Nanobody swaps against a Spirosomataceae response regulatory domain

The starting design is a 114-residue nanobody that the modelling cannot place on its target with confidence. That target is a response regulatory domain-containing protein from Spirosomataceae, possibly just one domain of it. All structures and binding effects here are computed, and none is measured.

Target sequence: MKRVLIIDDEEDICILLQRYLSKNSMDVSYENTLTDGLTAIKRTKPDVVLLDNNLPDGLGINHINSIKTQFPEIKVYMISAYSSLQNEATQNGADRFIPKPFELSTIVNLIK

Starting nanobody: QVQLVESGGGLVQAGGSLRLSCAASGSTSSDLDMGWYRQAPGKQRELVAAILADGRTVYADSVKGRFTLSRDNAKNTVYLQMNSLKPEDTAVYYCNVIDSDEYWGQGTQVTVSS

Structure prediction before any mutation:
């Protein structure tokens, strides 16, 4: 069972993703700030992190490299409405870039 | 098995309102997470709004404040009230169970003229 951490400040999206991914045999949690998300990564070491860029306490893209350096086995998928960030996210070590808007099935297929 | 039928689409001027209906049969829809999706020509189908079995609602950012979901359990129907419509809301609107991969209906056309 894949363990997934969502880091996104939009609670509605987190709830929907958690329900949908859990129905697809994943163990899903979420945090609404970058600080709480980084703490959860260290504590639980999920298999996949879905990382939004624009968080209330910082930019997710600035933390991809440190996550991948400390935890190379964790997959980091960046989610953003700004496709111009795709090259920088990939250069910082993101395993995937997911543009908004996205379909829920796309997320499931990437994680399976 | 649940069967779903969309209705209530039409032609409306920008700023206008429509109410879409998703009538369910065969099963009680109130036990299901129900979603409204839309697809414009040449674009991917996107989730617009969802009403979860526990009553919570979720909206795409592009429609927040303008669209409202509600459920009438006596009629086994989910409604999407669409206010302040814009030309970019023009699409075929579909309802479906959030977890369902396969059984899309014909949808209902919404056309918003400028």
């Amino acid at each position: 069972m894949k363990r997934v951490l969502i880091i996104d400040d939009e609670e509605d999206i987190c709830i929907l993703l958690q329900r949908y991914l859990s129905k697809n045999s994943m163990d899903v949690s979420y945090e609404n700030t970058l600080t709480d998300g980084l703490t959860a990564i260290k504590r639980t070491k999920p298999d996949v992190v879905l990382l939004d860029n624009n968080l209330p306490d910082g930019l997710g893209i600035n933390h991809i490299n440190s996550i991948k350096t400390q935890f190379p086995e964790i997959k980091v998928y960046m989610i953003s409405a700004y496709s111009s960030l795709q090259n920088e996210a990939t250069q910082n070590g993101a395993d995937r870039f997911i543009p908004k808007p996205f379909e829920l099935s796309t997320i499931v297929n990437l994680i399976k | 098995q649940v069967q779903l039928v969309e209705s209530g689409g039409g032609l409306v001027q920008a700023g206008g309102s429509l109410r879409l209906s998703c009538a369910a049969s065969g099963s009680t829809s109130s036990d299901l997470d129900m979603g409204w999706y839309r697809q414009a020509p040449g674009k991917q189908r996107e989730l617009v709004a969802a009403i979860l079995a526990d009553g919570r609602t979720v909206y795409a950012d592009s429609v927040k404040g303008r669209f409202t979901l509600s459920r009438d359990n006596a009629k086994n129907t989910v409604y999407l009230q669409m206010n302040s419509l814009k030309p970019e809301d023009t699409a075929v609107y579909y309802c479906n169970v959030i977890d369902s991969d396969e059984y899309w209906g014909q949808g209902t056309q919404v056309t918003v003229s400028s």

Numbering runs sequentially along each chain, without an antibody scheme. Every swap is in the binder, and each trial is compared with the baseline, the best design so far.

1. Is the nanobody a worse binder after Leu52 to Asn and Arg56 to Lys in CDR2, plus Ile98 to Ser in CDR3? Yes, it is predicted to bind worse. Two hydrophobic side chains become polar, but neither design settles into a reliable pose, so contacts cannot explain the decline. The start remains the baseline.

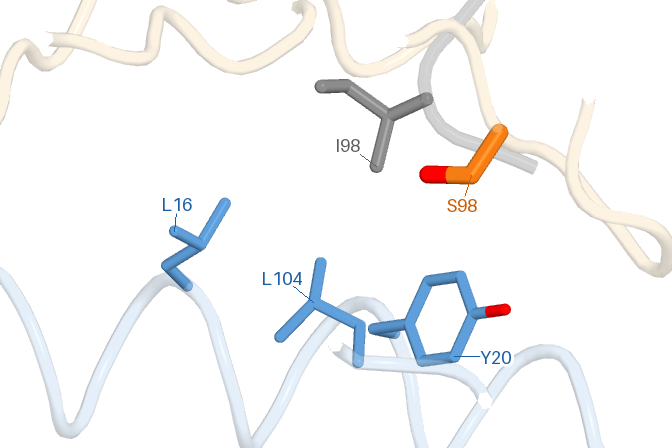
Ile98 to Ser with the target's Leu16, Tyr20 and Leu104; close-ups show the old side chain in gray, the new in orange and target residues in blue. Only one of the repeated predictions is pictured each time, with dashes for its possible hydrogen bonds; the text follows the consensus of the predictions, so the two can differ.

2. Is Val58 to Leu, in CDR2, harmful or helpful? Very helpful, by prediction. A confident pose appears, with Leu58 resting against the target's helical residues Asp12, Ile15 and Leu16. Leucine is one carbon longer than valine and probably reaches this largely hydrophobic patch better. Leu58 joins the baseline.

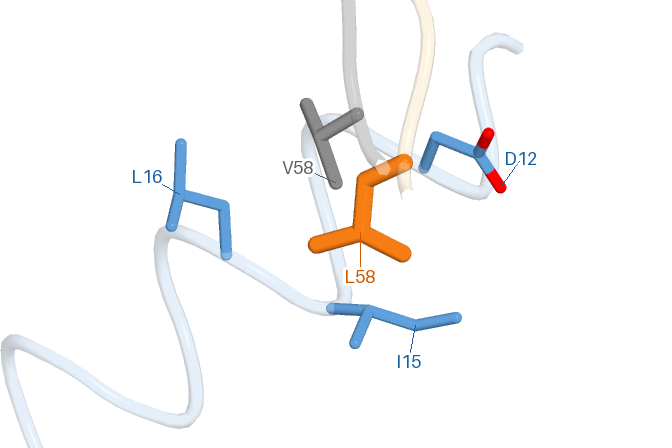
Val58 to Leu with the target's Asp12, Ile15 and Leu16.

3. Should I prioritize Asp54 to Glu, in CDR2? Yes, predicted binding rises. Both acids form a salt bridge with the target's Arg19, but the binder's Arg56 now lies against the target's Ile15 and no longer crowds Arg19. The longer acid may allow this relief of repulsion, although the binder's Asp101 also draws near the target's like-charged Glu103. Glu54 is carried forward.

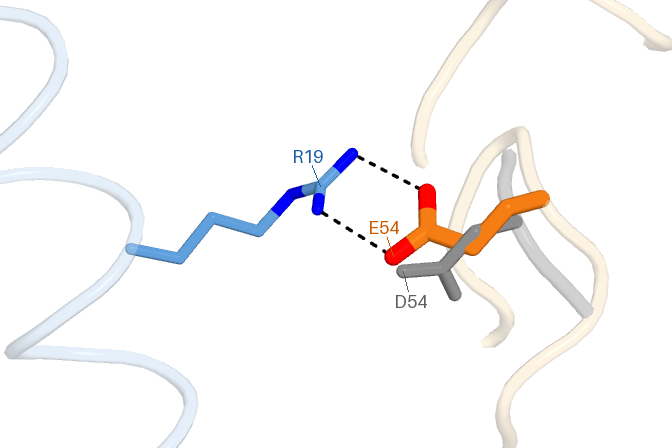
Asp54 to Glu with the target's Arg19.

4. Does Asp33 to Tyr, in CDR1, make a worse binder than the baseline? Yes, far worse in the model. Asp33 forms salt bridges with the target's Arg19 and Lys23, and with tyrosine the pose becomes uncertain. A bulky neutral ring presumably cannot replace an acid between two positive charges. Asp33 stays.

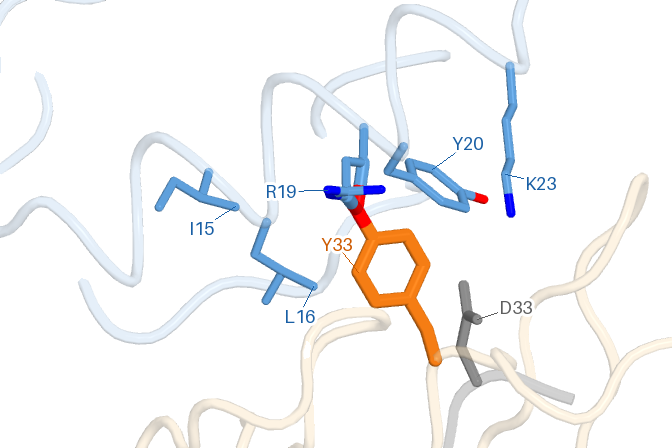
Asp33 to Tyr with the target's Ile15, Leu16, Arg19, Tyr20 and Lys23.

5. Does Asp99 to Leu, in CDR3, harm or help? It harms predicted binding. Asp99 touches the target's Tyr20 and Ser105 and hydrogen-bonds to the Ser105 backbone. Leucine keeps both contacts and adds the target's Leu104, but its side chain cannot hydrogen-bond. The extra packing seems not to repay that loss, and Asp99 stays.

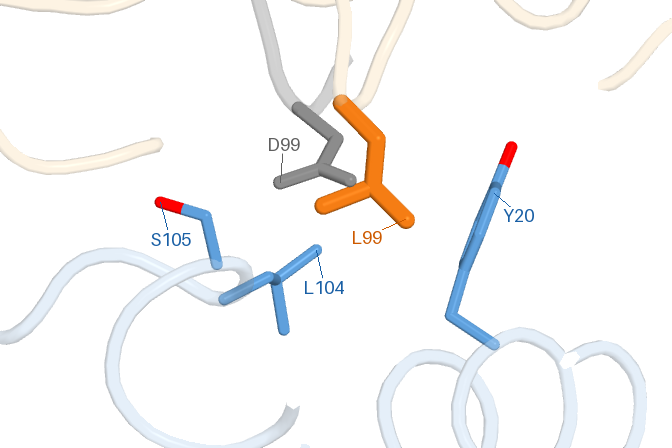
Asp99 to Leu with the target's Tyr20, Leu104 and Ser105.

6. Is Thr57 to Pro, in CDR2, worth prioritizing? There is no particular reason to, as predicted binding is about the same. Either residue only grazes the target's Asp12, so little seems to depend on this side chain. The binder's Asp101 moves away from the target's Glu103 without evident benefit. The baseline is unchanged.

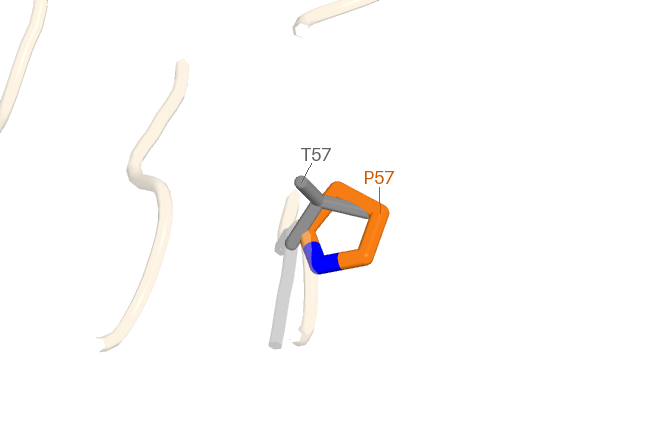
Thr57 to Pro, with no target residue near enough to draw.

7. Is the binder worse after Leu58 to Phe? Yes, it is expected to bind much worse. The ring still meets the target's Asp12, Ile15 and Leu16, and the binder's Arg56 gains a salt bridge to Asp12. However, the binder's Gln44 leaves the target's Pro101, and backbone hydrogen bonds vanish from binder Tyr59 to target Asp12 and binder Asp61 to target Glu10. The larger side chain may pry neighbouring contacts apart. Leu58 stays.

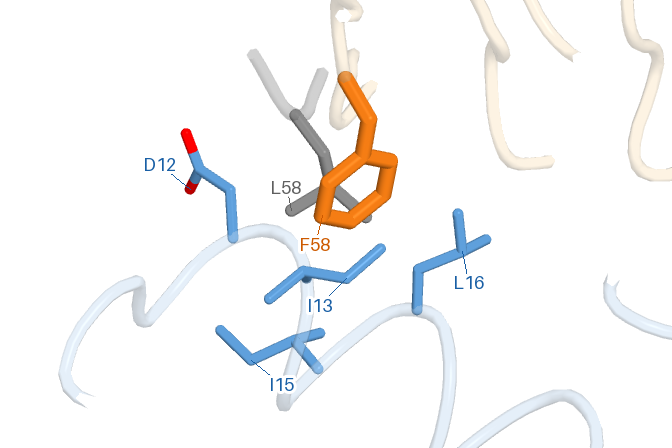
Leu58 to Phe with the target's Asp12, Ile13, Ile15 and Leu16.

8. Are Arg56 to Lys and Thr57 to Pro in CDR2, with Ser100 to Arg in CDR3, harmful or helpful? Helpful, the prediction suggests. Lys56 only brushes the target's Ile15, where arginine packed, and position 57 still skims the target's Asp12. Neither residue at 100 holds a lasting contact. The contacts do not explain the gain, and no single swap can be credited. All three enter the baseline.

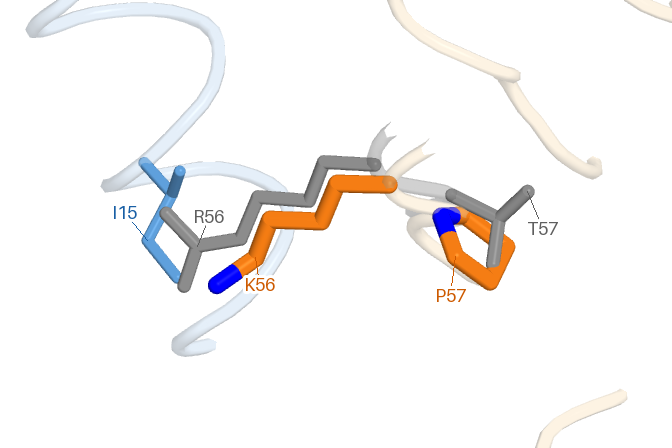
Arg56 to Lys and Thr57 to Pro with the target's Ile15.

9. Should I favor a binder with Leu52 to Phe, Ala53 to Leu and Ile98 to Tyr? No, predicted binding falls sharply. On the target, Phe52 extends from Arg19 to Ile15 and Leu16, Tyr98 adds Lys23 to Tyr20, and Leu53 loses alanine's light touch on Arg19. The pose shifts: the binder's Asp31 pairs with Arg19 while Glu54 loses that bridge, and its Gln44 leaves the target's Pro101. Together the larger side chains may displace the binder despite making new contacts. None is kept.

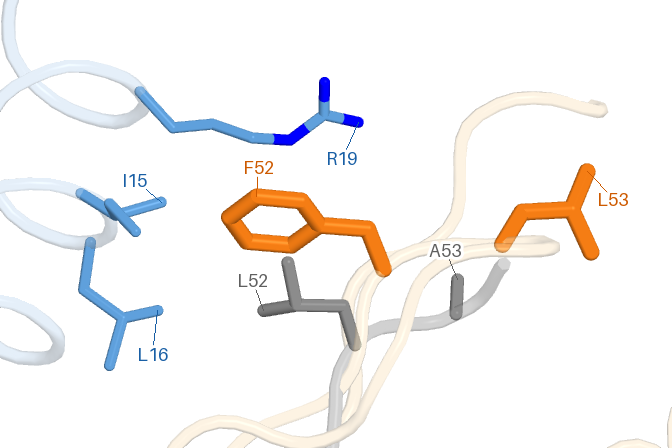
Leu52 to Phe and Ala53 to Leu with the target's Ile15, Leu16 and Arg19.

10. Do Ile98 to Glu, Asp99 to Tyr and Asp101 to Asn, all in CDR3, make a worse binder? Yes, far worse by prediction. No dependable pose remains. Asn101 removes a charge near the target's Glu103, but Glu98 replaces a hydrophobic contact with the target's Tyr20, and Tyr99 replaces the acid bonded to its Ser105 backbone. Either loss could matter, and the set is dropped.

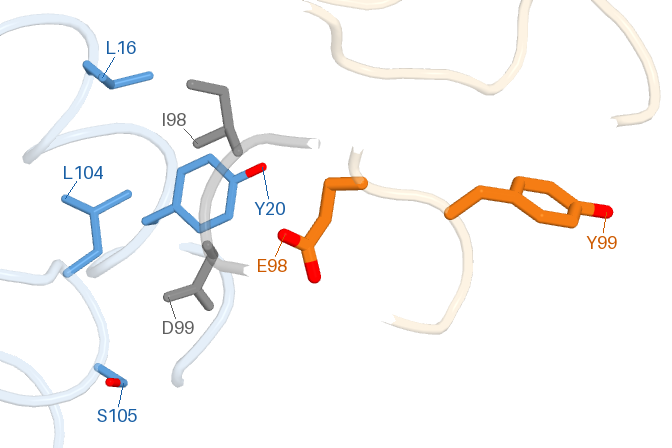
Ile98 to Glu and Asp99 to Tyr, overlaid on the earlier design's pose, with the target's Leu16, Tyr20, Leu104 and Ser105.

11. Is Tyr59 to Lys, in CDR2, harmful or helpful? Harmful, in the model. Both residues make a backbone hydrogen bond to the target's Asp12, so the contacts offer no explanation. Tyrosine may support the nanobody's own structure here, and it stays.

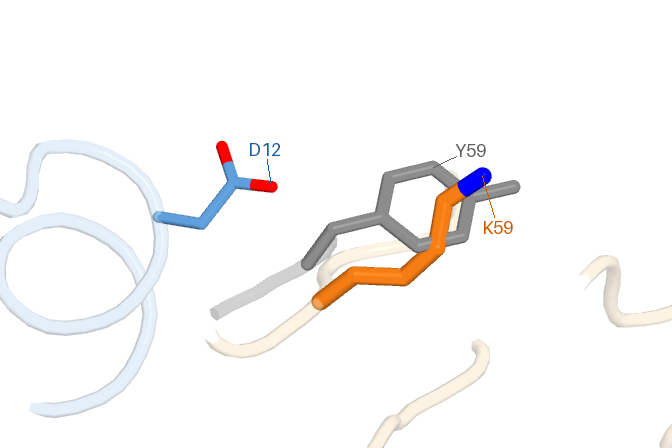
Tyr59 to Lys with the target's Asp12.

12. Should I prioritize Leu58 to Phe now that the baseline carries Lys56, Pro57 and Arg100? No, predicted binding drops steeply again. Leucine packs against the target's Asp12, Ile15 and Leu16, while phenylalanine this time yields no trustworthy pose. Losses in both backgrounds suggest the ring fits poorly, and it is rejected.

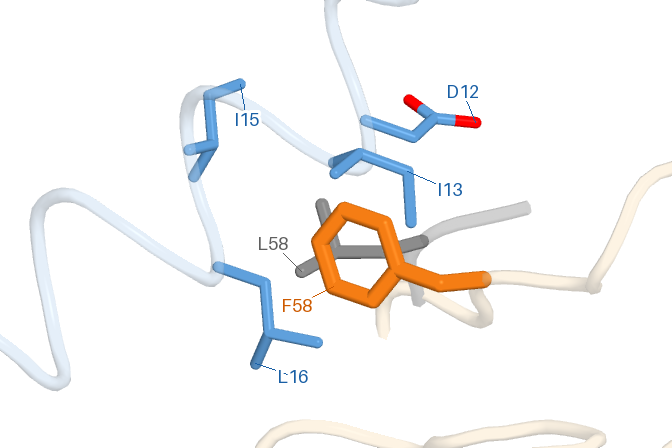
Leu58 to Phe with the target's Asp12, Ile13, Ile15 and Leu16.

13. Does Leu58 to Asp leave the binder worse off? Yes, predicted binding is far weaker. The model cannot place this variant confidently. Aspartate would bring a negative charge against the target's hydrophobic Ile15 and Leu16 and beside its acidic Asp12, probably a double penalty. Leu58 stays.

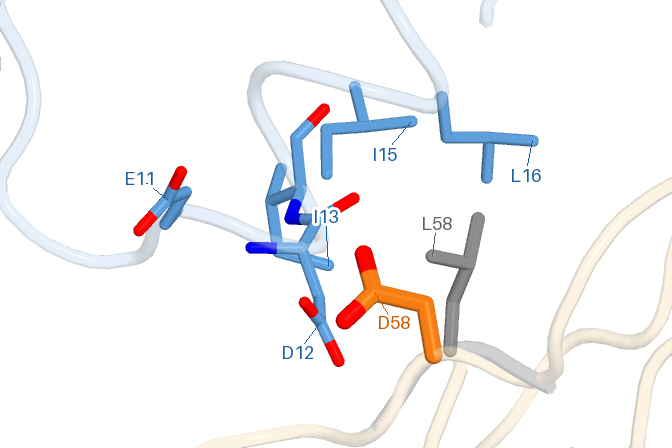
Leu58 to Asp, overlaid on the earlier design's pose, with the target's Glu11, Asp12, Ile13, Ile15 and Leu16.

14. Does Leu58 to Gly harm or help? It does great harm to computed binding. Glycine has no side chain to cover the target's Ile15 and Leu16, and the pose is again unreliable. Avoiding bulk and charge is apparently not enough, because the patch also needs filling. The baseline stands.

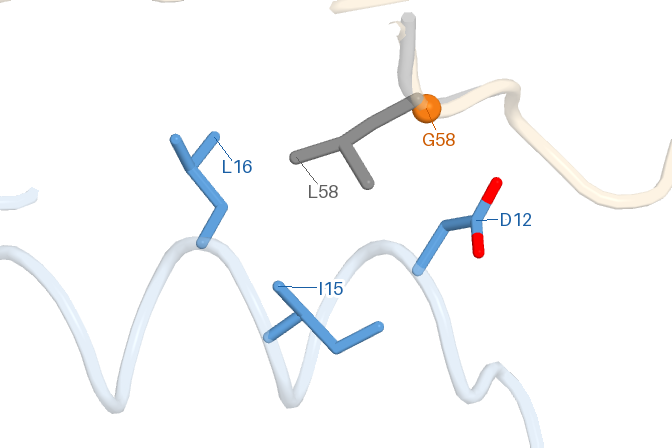
Leu58 to Gly, overlaid on the earlier design's pose, with the target's Asp12, Ile15 and Leu16.

15. Does Leu52 to Pro, in CDR2, deserve priority? No, predicted binding falls. Proline lies against the target's Arg19 as leucine does, and the binder's Ala50 gains contact with the target's Leu16. These contacts do not account for the loss, though proline may constrain the loop unfavorably. Leu52 stays.

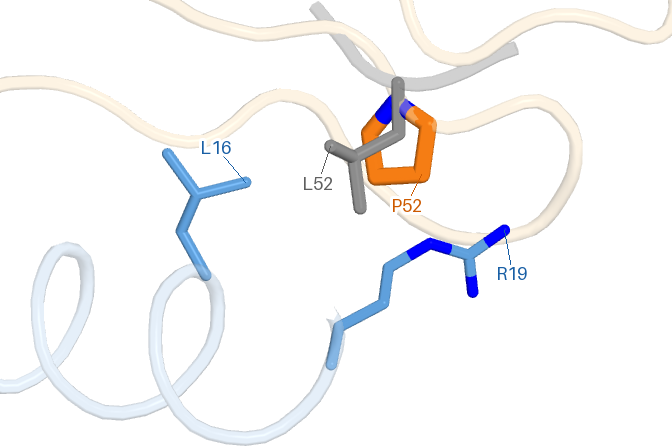
Leu52 to Pro with the target's Leu16 and Arg19.

16. Is the binder worse after Lys56 to Arg, Ile98 to Leu and Asp101 to Ser? Yes, it is modelled as much worse. On the target, position 56 still grazes Ile15, Leu98 meets Leu16 instead of Tyr20, and Ser101 lightly touches Glu103 and Ser105 without aspartate's repulsion. Losing the Tyr20 contact is a plausible cause, but no swap is isolated. All three are discarded.

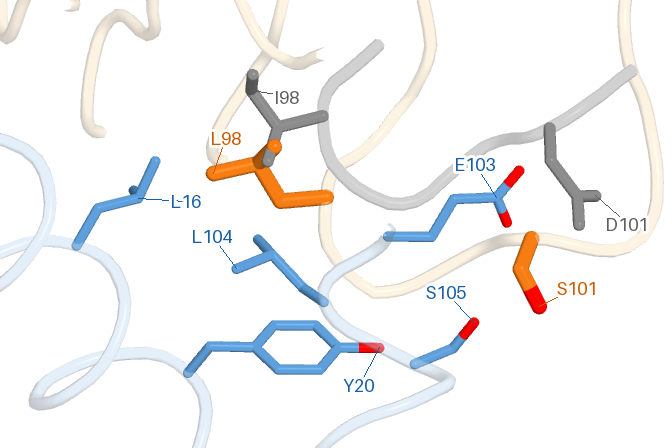
Ile98 to Leu and Asp101 to Ser with the target's Leu16, Tyr20, Glu103, Leu104 and Ser105.

17. Are Asp33 to Glu, Leu58 to Ile and Tyr59 to Phe harmful or helpful? Very harmful, by prediction. Each swap is conservative, yet the pose loses its definition. In the baseline, Asp33 engages the target's Arg19, Lys23 and Tyr20, Leu58 covers its hydrophobic patch, and Tyr59 bonds to its Asp12. Exact length and branching may matter, though blame cannot be assigned. The baseline is unchanged.

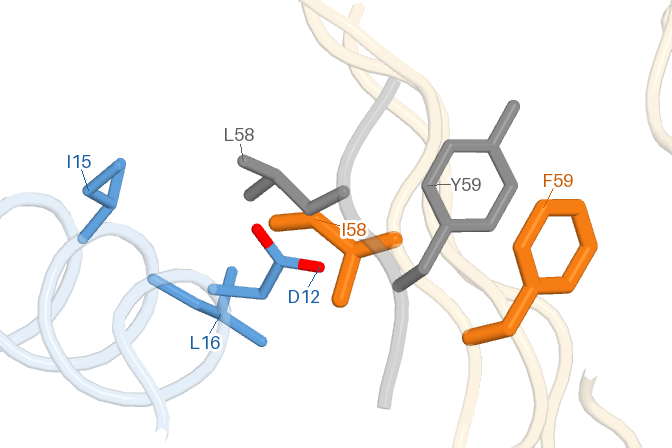
Leu58 to Ile and Tyr59 to Phe with the target's Asp12, Ile15 and Leu16.

18. Should I prioritize Asp31 to Thr in CDR1, with Ala53 to Ser and Asp101 to Ser? Not particularly, since predicted binding is about level. Position 31 makes no stable contact either way. Ser53 turns a glancing touch on the target's Arg19 into a hydrogen bond, and Ser101 removes a like charge beside the target's Glu103. These effects may be small or may be offset, and the set is not kept.

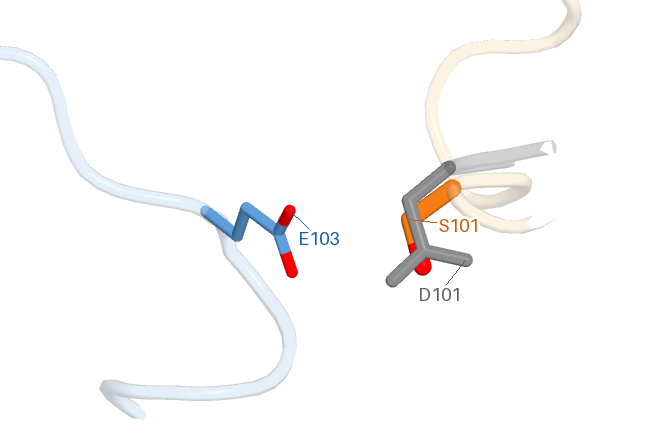
Asp101 to Ser with the target's Glu103.

The best design overall comes from trial 8 and carries Glu54, Lys56, Pro57, Leu58 and Arg100. It has a confident modelled interface and is predicted to bind far better than the start.

Final nanobody: QVQLVESGGGLVQAGGSLRLSCAASGSTSSDLDMGWYRQAPGKQRELVAAILAEGKPLYADSVKGRFTLSRDNAKNTVYLQMNSLKPEDTAVYYCNVIDRDEYWGQGTQVTVSS

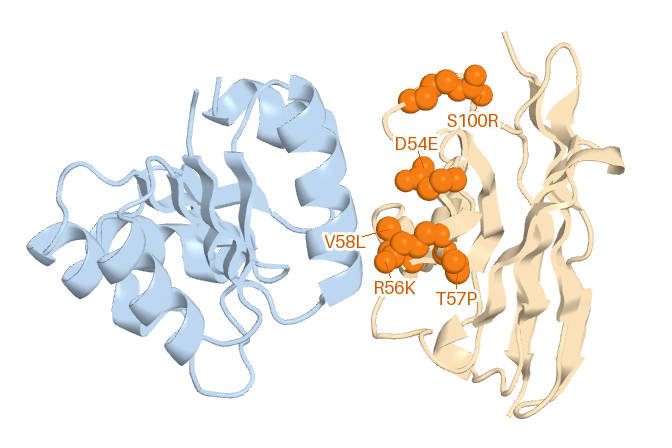
The final complex, with the target pale blue, the binder pale orange and side chains that differ from the start as orange spheres.

Above all, the predictions favor leucine at binder position 58, against the target's Asp12, Ile15 and Leu16. Valine, phenylalanine, aspartate and glycine all fare far worse. They also favor acids facing the target's basic residues: Asp33 for Arg19 and Lys23, and Glu54 for Arg19, with Leu52 packed alongside.

In CDR3, the favored residues are Asp99, hydrogen-bonded to the target's Ser105 backbone, and Ile98 against its Tyr20, though position 98 is never changed alone. The binder's Tyr59 and Asp61 supply backbone hydrogen bonds to the target's Asp12 and Glu10. In the framework, Lys64 pairs with Asp12, while Gln44 and Glu46 rest on the target's Pro101.

The predictions argue against a ring at 33 or 58, proline at 52, lysine at 59 and leucine at 99. Extra contacts or fewer like-charge neighbours do not by themselves improve modelled binding, so the safer choice is a side chain that fits its patch and preserves the surrounding salt bridges and hydrogen bonds.